# Antibody recognition of the HMA4 HMA domain

The target is the HMA domain of the putative cadmium/zinc-transporting ATPase HMA4 from Arabidopsis thaliana.

Target sequence: QKSYFDVLGICCTSEVPIIENILKSLDGVKEYSVIVPSRTVIVVHDSLLISPFQIAKALNEARLEAN

Starting antibody Fv, numbered sequentially along each chain: VH: QVQLVQSGAEVKKPGASVKVSCKASGYTVTIYVMHWVRQAPGQGLEWMGYIIFYRGSAKYNEKFKGKATMTSDTSASTAYMELSSLRSDDTAVYYCARLGFSGGVSRWYWGQGTTVTVSS VL: DIVMTQSPSTLSASVGDRVTITCKASQSIELALAWYQQKPGKAPKLLISDGSSLISGVPSRFSGSGSGTEFTLTISSLQPDDFATYFCQQDQGAPLTFGQGTKLEIK

Predicted starting complex, target first:
């Protein structure tokens, strides 16, 4: 499944390592892209292992304001 | 394994201050925030705020602004909460808590609690 | 703030009974609901996360259901160890808020 997140906490490239560390730690995340200019994170994931709800919850727990 | 180990019980007089520590292990502690929650005797739980390790800044419940100061020492994997101008109604157990993610499920981890008693 | 309202406040039951505790949120919290058990002098023990996910090591007689604004904790056959206080917690957003608790007492 491919899911799109608006991540309002991205202000510049300094947040990219934090986002990448979160996504790498989540079981079921296959691929991801962080698009800084549009504040978008695109995640390819196995919906049987992790839902978009869980991905957003993890990003929000790092206070990245993900939708 | 994730562990949150808090500092020991404190007995203080009104007007004093106390600093509670919470040492985290078993995870990369700088990714997620650390929450603080209190429970007064015979009462429910109240969220006090959180500290953001990688930013070094905190968000407070309005009820505790001016009472609580939350800080962190990333190199020691430790969060702190200082309570100032203690009053008898600050008597409570104070917990640190953290949300983790494993196996597609979120999980709350809690410290063992630190009892702060304020008495004359 | 998201208000969590729990019912009942006190529940008297016997070993072997099926009991149900309800938690209502003042606005949708999707699946962002945890259930805890707490005994006197102890830290809260997490039972259920994300509305219905049973925590490893928690007996299967505990189950959670619901989404949005209404959630239920069920104990299918009470055991002596289950007499305690139970409460819910929303973690959709700060401030994190908790139900007032349900004291489960032996009848």
């Amino acid at each position: 499944q491919k899911s799109y997140f608006d991540v309002l906490g991205i202000c510049c490239t300094s947040e990219v390592p934090i986002i990448e560390n979160i996504l790498k730690s989540l079981d079921g995340v296959k691929e991801y892209s962080v698009i800084v200019p549009s504040r978008t994170v695109i995640v390819v994931h196995d919906s049987l292992l992790i839902s978009p709800f869980q991905i957003a919850k993890a990003l929000n727990e790092a206070r990245l304001e993900a939708n | 394994q994730v562990q949150l180990v808090q500092s020991g019980a404190e007995v203080k007089k009104p007007g004093a201050s106390v600093k509670v520590s919470c040492k985290a292990s078993g995870y990369t502690v700088t990714i997620y925030v650390m929450h603080w929650v209190r429970q007064a005797p015979g009462q429910g739980l109240e969220w006090m705020g959180y500290i953001i390790f990688y930013r070094g800044s905190a968000k407070y419940n309005e009820k505790f602004k001016g009472k609580a100061t939350m800080t962190s020492d990333t190199s020691a994997s430790t969060a702190y909460m200082e309570l100032s101008s203690l009053r008898s109604d600050d008597t409570a157990v104070y917990y640190c808590a953290r949300l983790g993610f494993s196996g597609g499920v979120s999980r709350w981890y809690w410290g063992q609690g630190t009892t702060v008693t304020v008495s004359s | 703030d998201i208000v969590m309202t729990q019912s009942p406040s006190t529940l008297s039951a016997s070993v072997g009974d099926r009991v149900t505790i309800t938690c209502k949120a003042s606005q949708s919290i999707e699946l962002a609901l945890a259930w805890y058990q707490q005994k006197p002098g102890k830290a809260p023990k997490l039972l259920i996360s994300d509305g219905s996910s049973l925590i490893s090591g928690v007996p299967s007689r505990f189950s959670g259901s619901g989404s949005g604004t209404e959630f239920t904790l069920t104990i299918s056959s009470l055991q002596p160890d289950d007499f305690a206080t139970y409460f819910c917690q929303q973690d959709q957003g700060a401030p994190l808020t908790f139900g007032q608790g349900t004291k489960l007492e032996i009848k």

All structures and binding effects here are computed, and none has been tested experimentally.

## CDR-H2 and CDR-L1

The first variant is VH I52F + VH R55Y + VL L31I + VL A32S. Initially, VH Ile52 rests against target Arg63, VH Arg55 grazes target Gly9, Glu15 and Arg63, and both VL residues touch target Phe53. Checked in silico, the combination looks like a wash, and the starting design stays.

VH Phe52 adds target Ala62, VH Tyr55 meets target Ile18 and hydrogen-bonds to Glu15, and VL Ser32 hydrogen-bonds to target Lys57. Losses elsewhere, including a hydrogen bond from VH Tyr54 to the target backbone, may offset these gains.

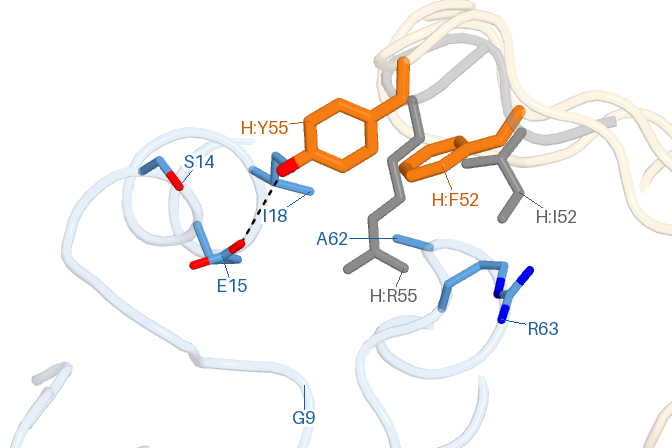
VH R55Y + VH I52F near target Glu15, Ile18, Ala62 and Arg63, with old side chains gray, new ones orange and target residues blue. The close-ups each come from a single predicted structure, whose polar contacts are dashed; the description keeps to bonds found in a majority of the models.

## CDR-H3, CDR-H1 and the target helices

VH Y32H + VH F101L replaces two aromatic residues. Both touch target Ala58 and Glu61, with the tyrosine also reaching target Ile22 and the phenylalanine target Leu26 and Lys57. Predicted binding strength is far lower than for the starting design. No reliable pose emerges. Leucine may fill the phenylalanine's space poorly, but the two effects are not separated.

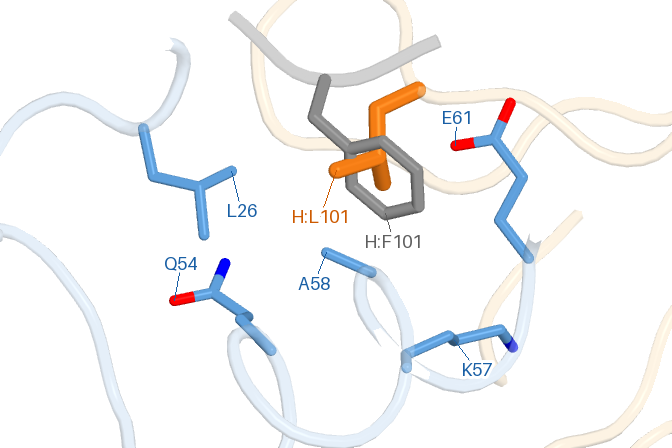
VH F101L beside target Leu26, Lys57, Ala58 and Glu61.

VH F101E + VH G104H + VH V105L + VL L31V alters the same phenylalanine, two VH neighbors that skim target Gln54, and the VL leucine against target Phe53. This binder is expected to bind much less avidly than the starting design. Its placement is uncertain, though burying a carboxylate near target Leu26 and Glu61 would plausibly be costly.

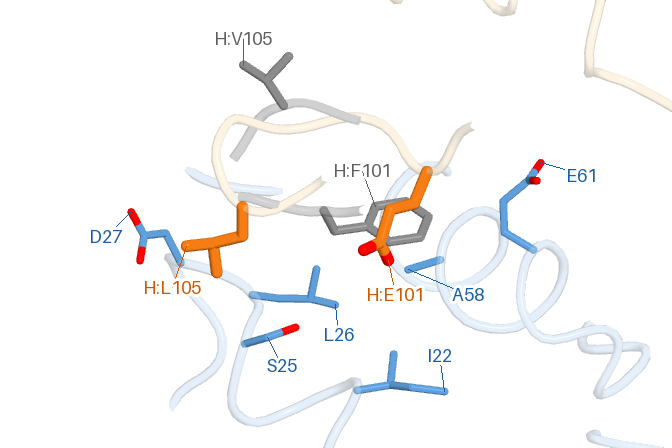
VH F101E + VH V105L, with the earlier binder superimposed on the new pose, near target Ile22, Leu26 and Glu61.

Next comes VH I31V + VH A58T + VH F101Y + VH G103P. Besides the contacts of VH Phe101, VH Ile31 touches target Asn21 and Ile22, VH Gly103 brushes target Asp27 and Leu49, and VH Ala58 has no steady partner. One would expect this variant to bind far more weakly than the starting design. It has no dependable pose; the added hydroxyl or a proline-constrained loop could be responsible.

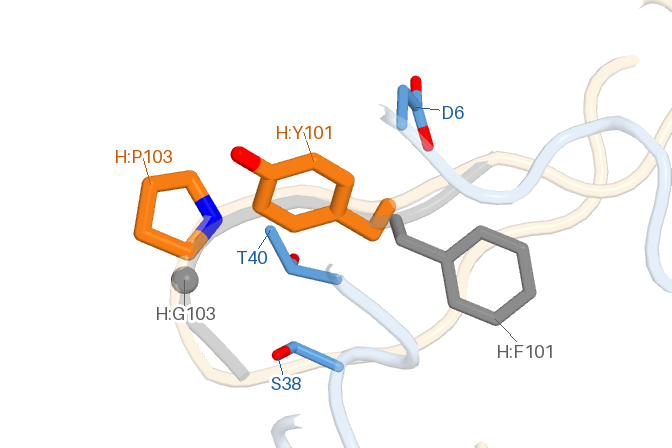
VH F101Y + VH G103P, with the earlier binder superimposed on the new pose, near target Asp6, Ser38 and Thr40.

VH I31V alone shortens the side chain lying against target Asn21 and Ile22. In the model, this form performs on a par with the starting design, which is retained. Valine keeps those contacts and adds target Ile18, so it is unlikely to explain the preceding loss by itself.

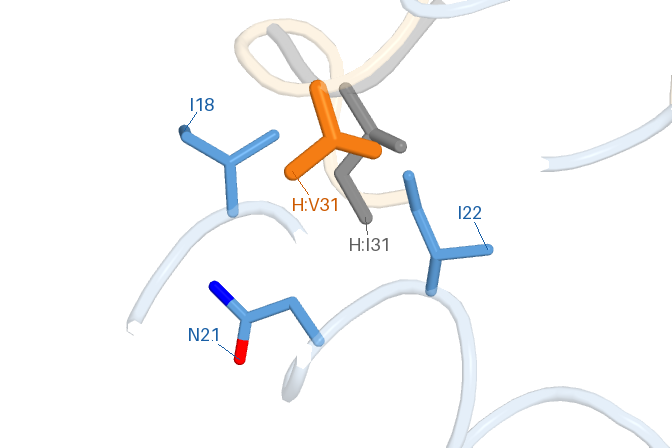
VH I31V beside target Ile18, Asn21 and Ile22.

VH I31V + VH Y32H + VH V33A + VH I52F combines three earlier changes with one at VH Val33, which touches target Arg63 and shares a backbone hydrogen bond with target Glu61. The other outgoing residues cover target Asn21, Ile22, Ala58, Glu61 and Arg63. Checked in silico, this looks like an upgrade, and it becomes the best design so far.

VH His32 only grazes target Ser25, VH Ala33 lies against target Glu61, and VH Phe52 covers target Ile18 and Ala62. VH Arg55 gains a salt bridge to target Glu15. Smaller CDR-H1 side chains may let CDR-H2 settle onto the nonpolar patch, although no single change can take the credit.

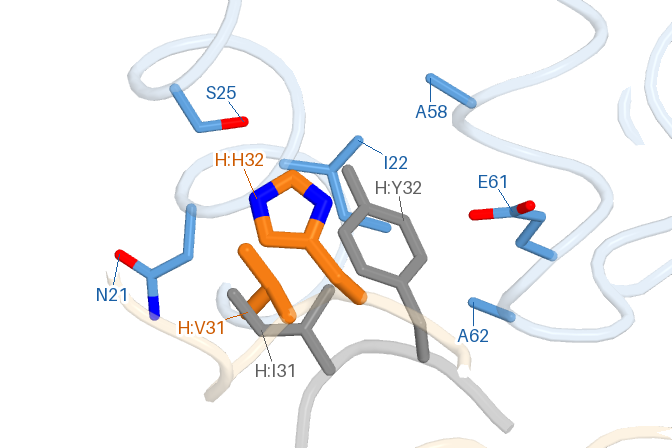
VH I31V + VH Y32H near target Asn21, Ile22, Ser25 and Glu61.

## Around target Phe53 and Glu61

VL L31I changes a leucine that now lacks steady target contact. Predicted binding strength seems level with the best design so far, and leucine stays. Isoleucine finds no steady partner either, which probably accounts for the indifference.

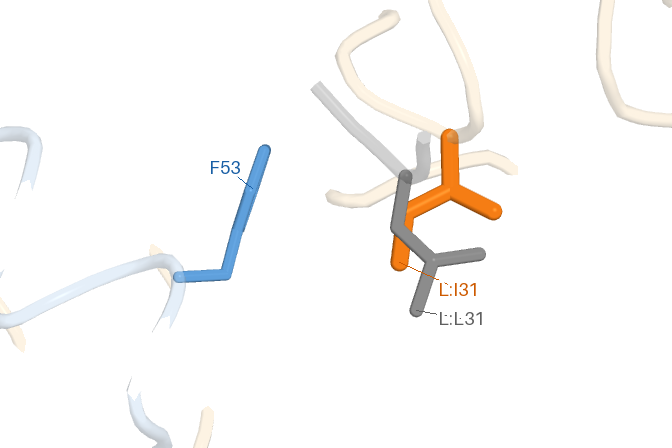
VL L31I near target Phe53.

In VH V31I + VH F52D + VH S102G + VL Q92Y, the outgoing valine touches target Asn21 and Ile22, and the phenylalanine target Ile18 and Ala62. The serine has no stable contact, and the glutamine skims target Phe53. This binder is predicted to bind far less avidly than the best design so far. Its pose is unresolved, but aspartate on a nonpolar patch is a likely liability because it sheds water reluctantly.

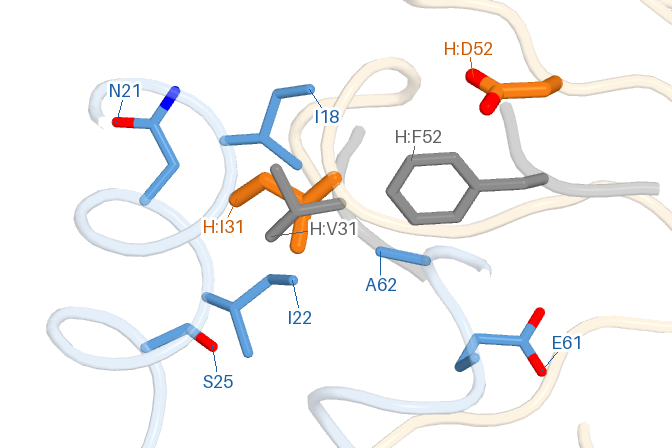
VH V31I + VH F52D near target Ile18, Asn21, Ile22 and Ala62.

VH H35R replaces a histidine that hydrogen-bonds to target Glu61. One would expect weaker binding than with the best design so far, and histidine is kept. Arginine does form a salt bridge with that glutamate, but VH Ala33 and Tyr50 lose their packing against it. The longer side chain may disrupt a close fit worth more than the charge pair.

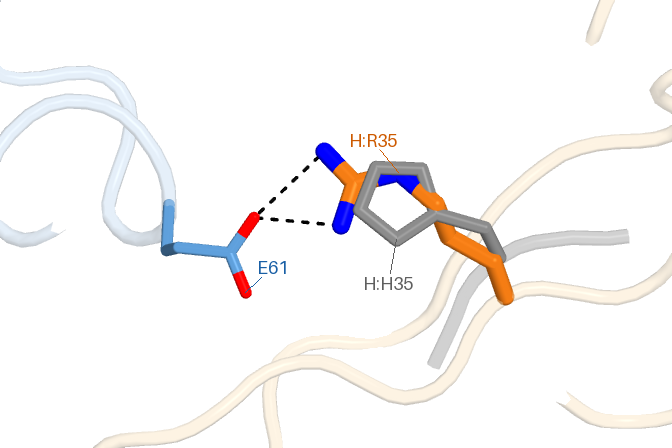
VH H35R beside target Glu61.

VH V105Y + VL A32V enlarges a valine that brushes target Gln54 and an alanine resting on target Phe53. In the model, this form performs far worse than the best design so far. Crowding at either site is conceivable, but there is no trustworthy pose to show it.

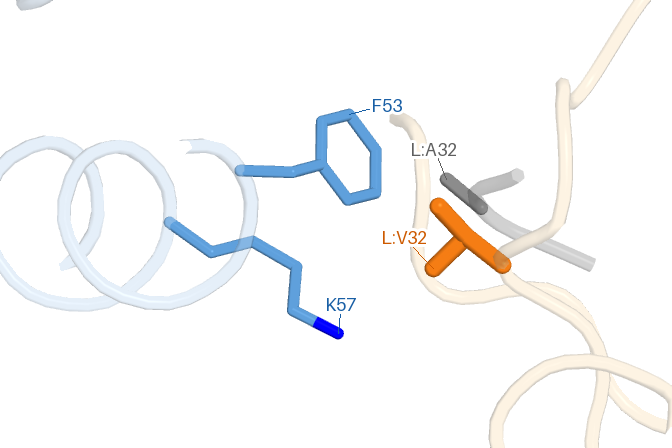
VL A32V near target Phe53 and Lys57.

## The rim of the interface

VH T28N changes a threonine with no steady target contact. Checked in silico, it looks like an upgrade and is carried forward. Asparagine has no steady contact either, while VH Phe52 gains packing against target Glu61. An indirect effect on loop shape is possible, but the contacts do not really explain the gain.

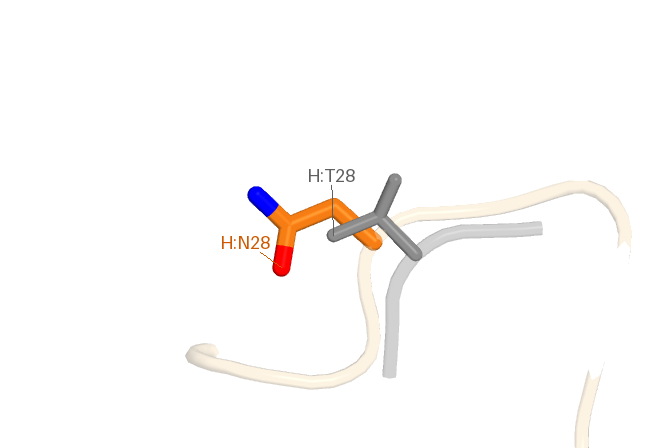
VH T28N, with no target residue close enough to be drawn.

VL E30D shortens a glutamate lying against target Phe53. Computed binding strength seems level with the best design so far, so glutamate remains. Aspartate scarcely reaches the ring, but VL Gln92 now packs against it and may compensate.

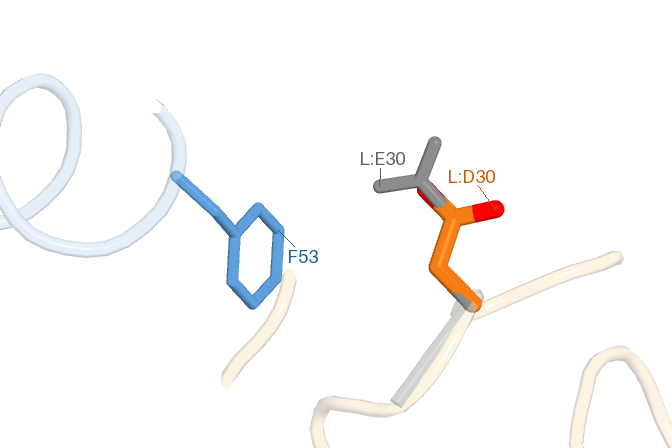
VL E30D beside target Phe53.

## CDR-H3, CDR-H2 and their neighbors

VH F101S removes the ring that now sits against target Leu26, Gln54 and Ala58. The binder is expected to bind much less avidly than the best design so far, and no convincing complex emerges. This change isolates the position and suggests that the ring is a hydrophobic anchor that a small polar residue cannot replace.

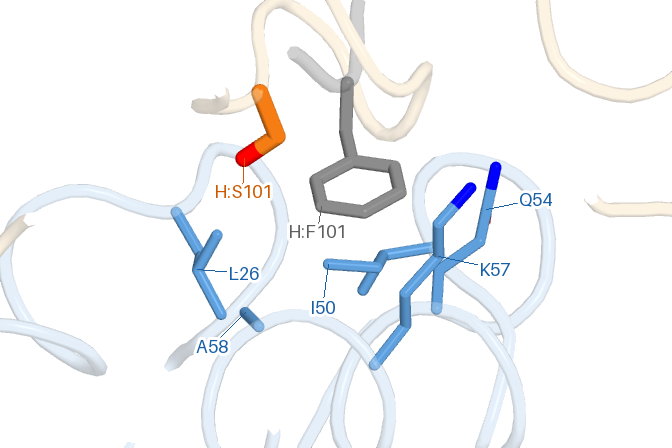
VH F101S among target Leu26, Ile50, Gln54, Lys57 and Ala58.

VH F52S + VH F53L + VH F101Y + VH S106T alters that ring too. Beforehand, VH Phe52 covers target Ile18, Glu61 and Ala62, VH Ser106 hydrogen-bonds to target Gln54, and VH Phe53 has no steady partner. One would expect far weaker binding than with the best design so far. The pose is uncertain, but added polarity at VH positions 52 and 101 could undermine both nonpolar patches.

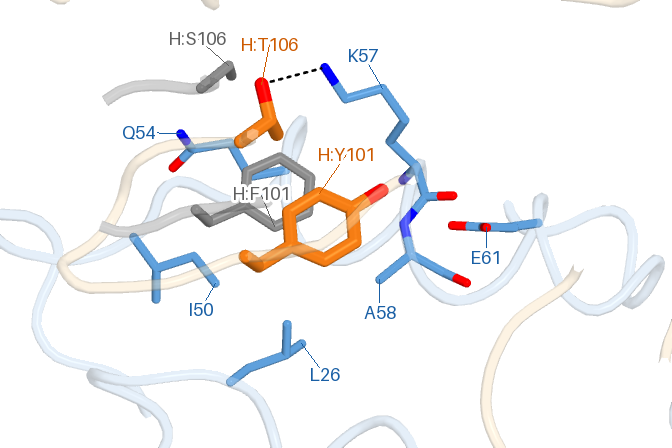
VH F101Y + VH S106T near target Leu26, Gln54, Lys57 and Ala58.

Before VH V31I + VH A58T + VH V105A + VL L31N, VH Val31 touches target Asn21 and Ile22, and the VH Ala58 backbone hydrogen-bonds to target Arg63. VH Val105 skims target Gln54, and VL Leu31 has no lasting contact. This form is predicted to perform far worse than the best design so far. Without a reliable pose, the loss from these modest changes remains unexplained.

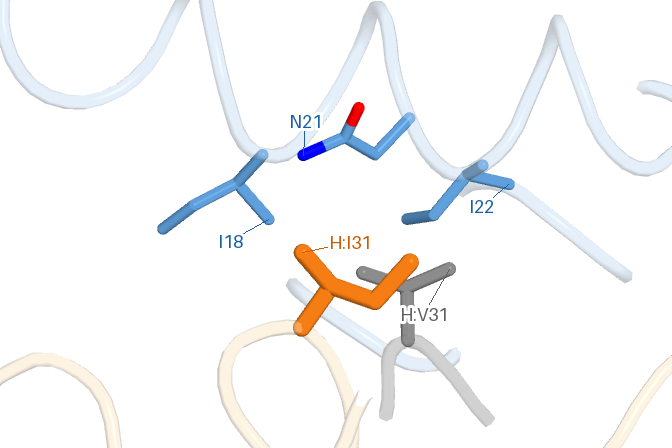
VH V31I beside target Ile18, Asn21 and Ile22.

VH R55Y + VL A32S replaces an arginine that forms a salt bridge with target Glu15 and touches target Ile18, and an alanine that grazes target Lys57. Checked in silico, the pair looks like an upgrade, and both changes are kept.

VH Tyr55 rests on target Ala62, and VL Ser32 hydrogen-bonds to target Lys57. The ring may extend the nonpolar contact while the small hydroxyl gives the lysine a partner, though neither is tested alone. Both appear in the first variant with no net benefit, so their value seems to depend on the surrounding residues.

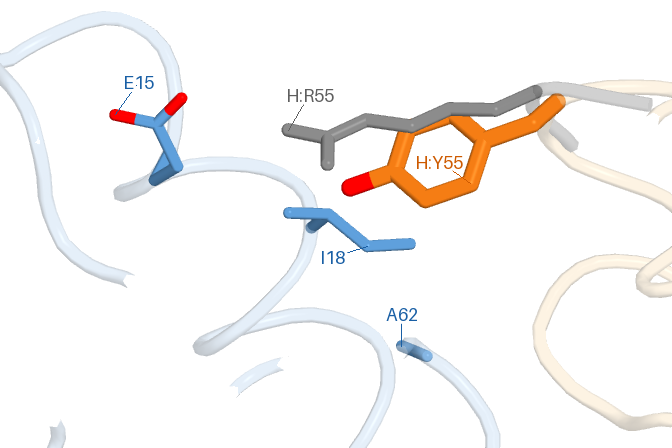
VH R55Y near target Glu15, Ile18 and Ala62.

## The whole interface

The best design overall carries VH T28N + VH I31V + VH Y32H + VH V33A + VH I52F + VH R55Y + VL A32S. It is predicted to bind far better than the start, with moderate confidence in the modeled interface.

Final sequence: VH: QVQLVQSGAEVKKPGASVKVSCKASGYNVTVHAMHWVRQAPGQGLEWMGYIFFYYGSAKYNEKFKGKATMTSDTSASTAYMELSSLRSDDTAVYYCARLGFSGGVSRWYWGQGTTVTVSS VL: DIVMTQSPSTLSASVGDRVTITCKASQSIELSLAWYQQKPGKAPKLLISDGSSLISGVPSRFSGSGSGTEFTLTISSLQPDDFATYFCQQDQGAPLTFGQGTKLEIK

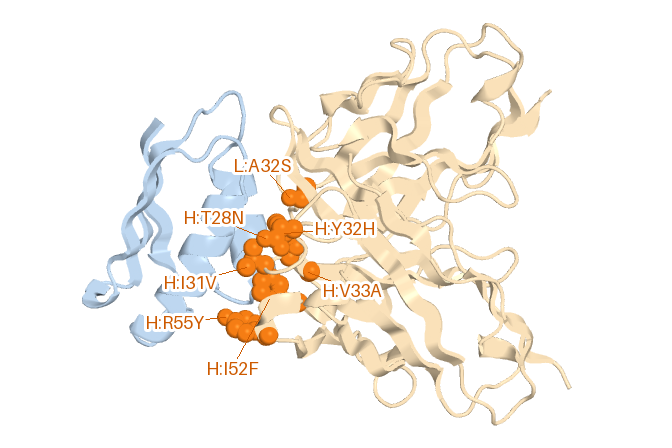
The final complex, with the target pale blue, the binder pale orange and side chains that differ from the start as orange spheres.

The predictions favor aromatic rings on two largely nonpolar patches: VH Phe101 against target Leu26, Gln54 and Ala58, and VH Phe52, Tyr54 and Tyr55 around target Ile18 and Ala62. Alongside them, they favor the smaller VH Val31, His32 and Ala33 as a set with Phe52, and asparagine at VH 28 for reasons that remain unclear.

The favored polar partners are compact. VH His35 hydrogen-bonds to target Glu61, VH Ser106 and the Gly104 backbone engage target Gln54, and VL Ser32 and Asp91 hold target Lys57.

The predictions argue against replacing VH Phe101: every variant that does so fares far worse, even with tyrosine, although only serine is tested alone. They also disfavor arginine at VH 35, despite its salt bridge. Small polar residues at VH 52, threonine at VH 58, replacements of VH Val105 and valine at VL 32 deserve caution, with the evidence coming only from combinations.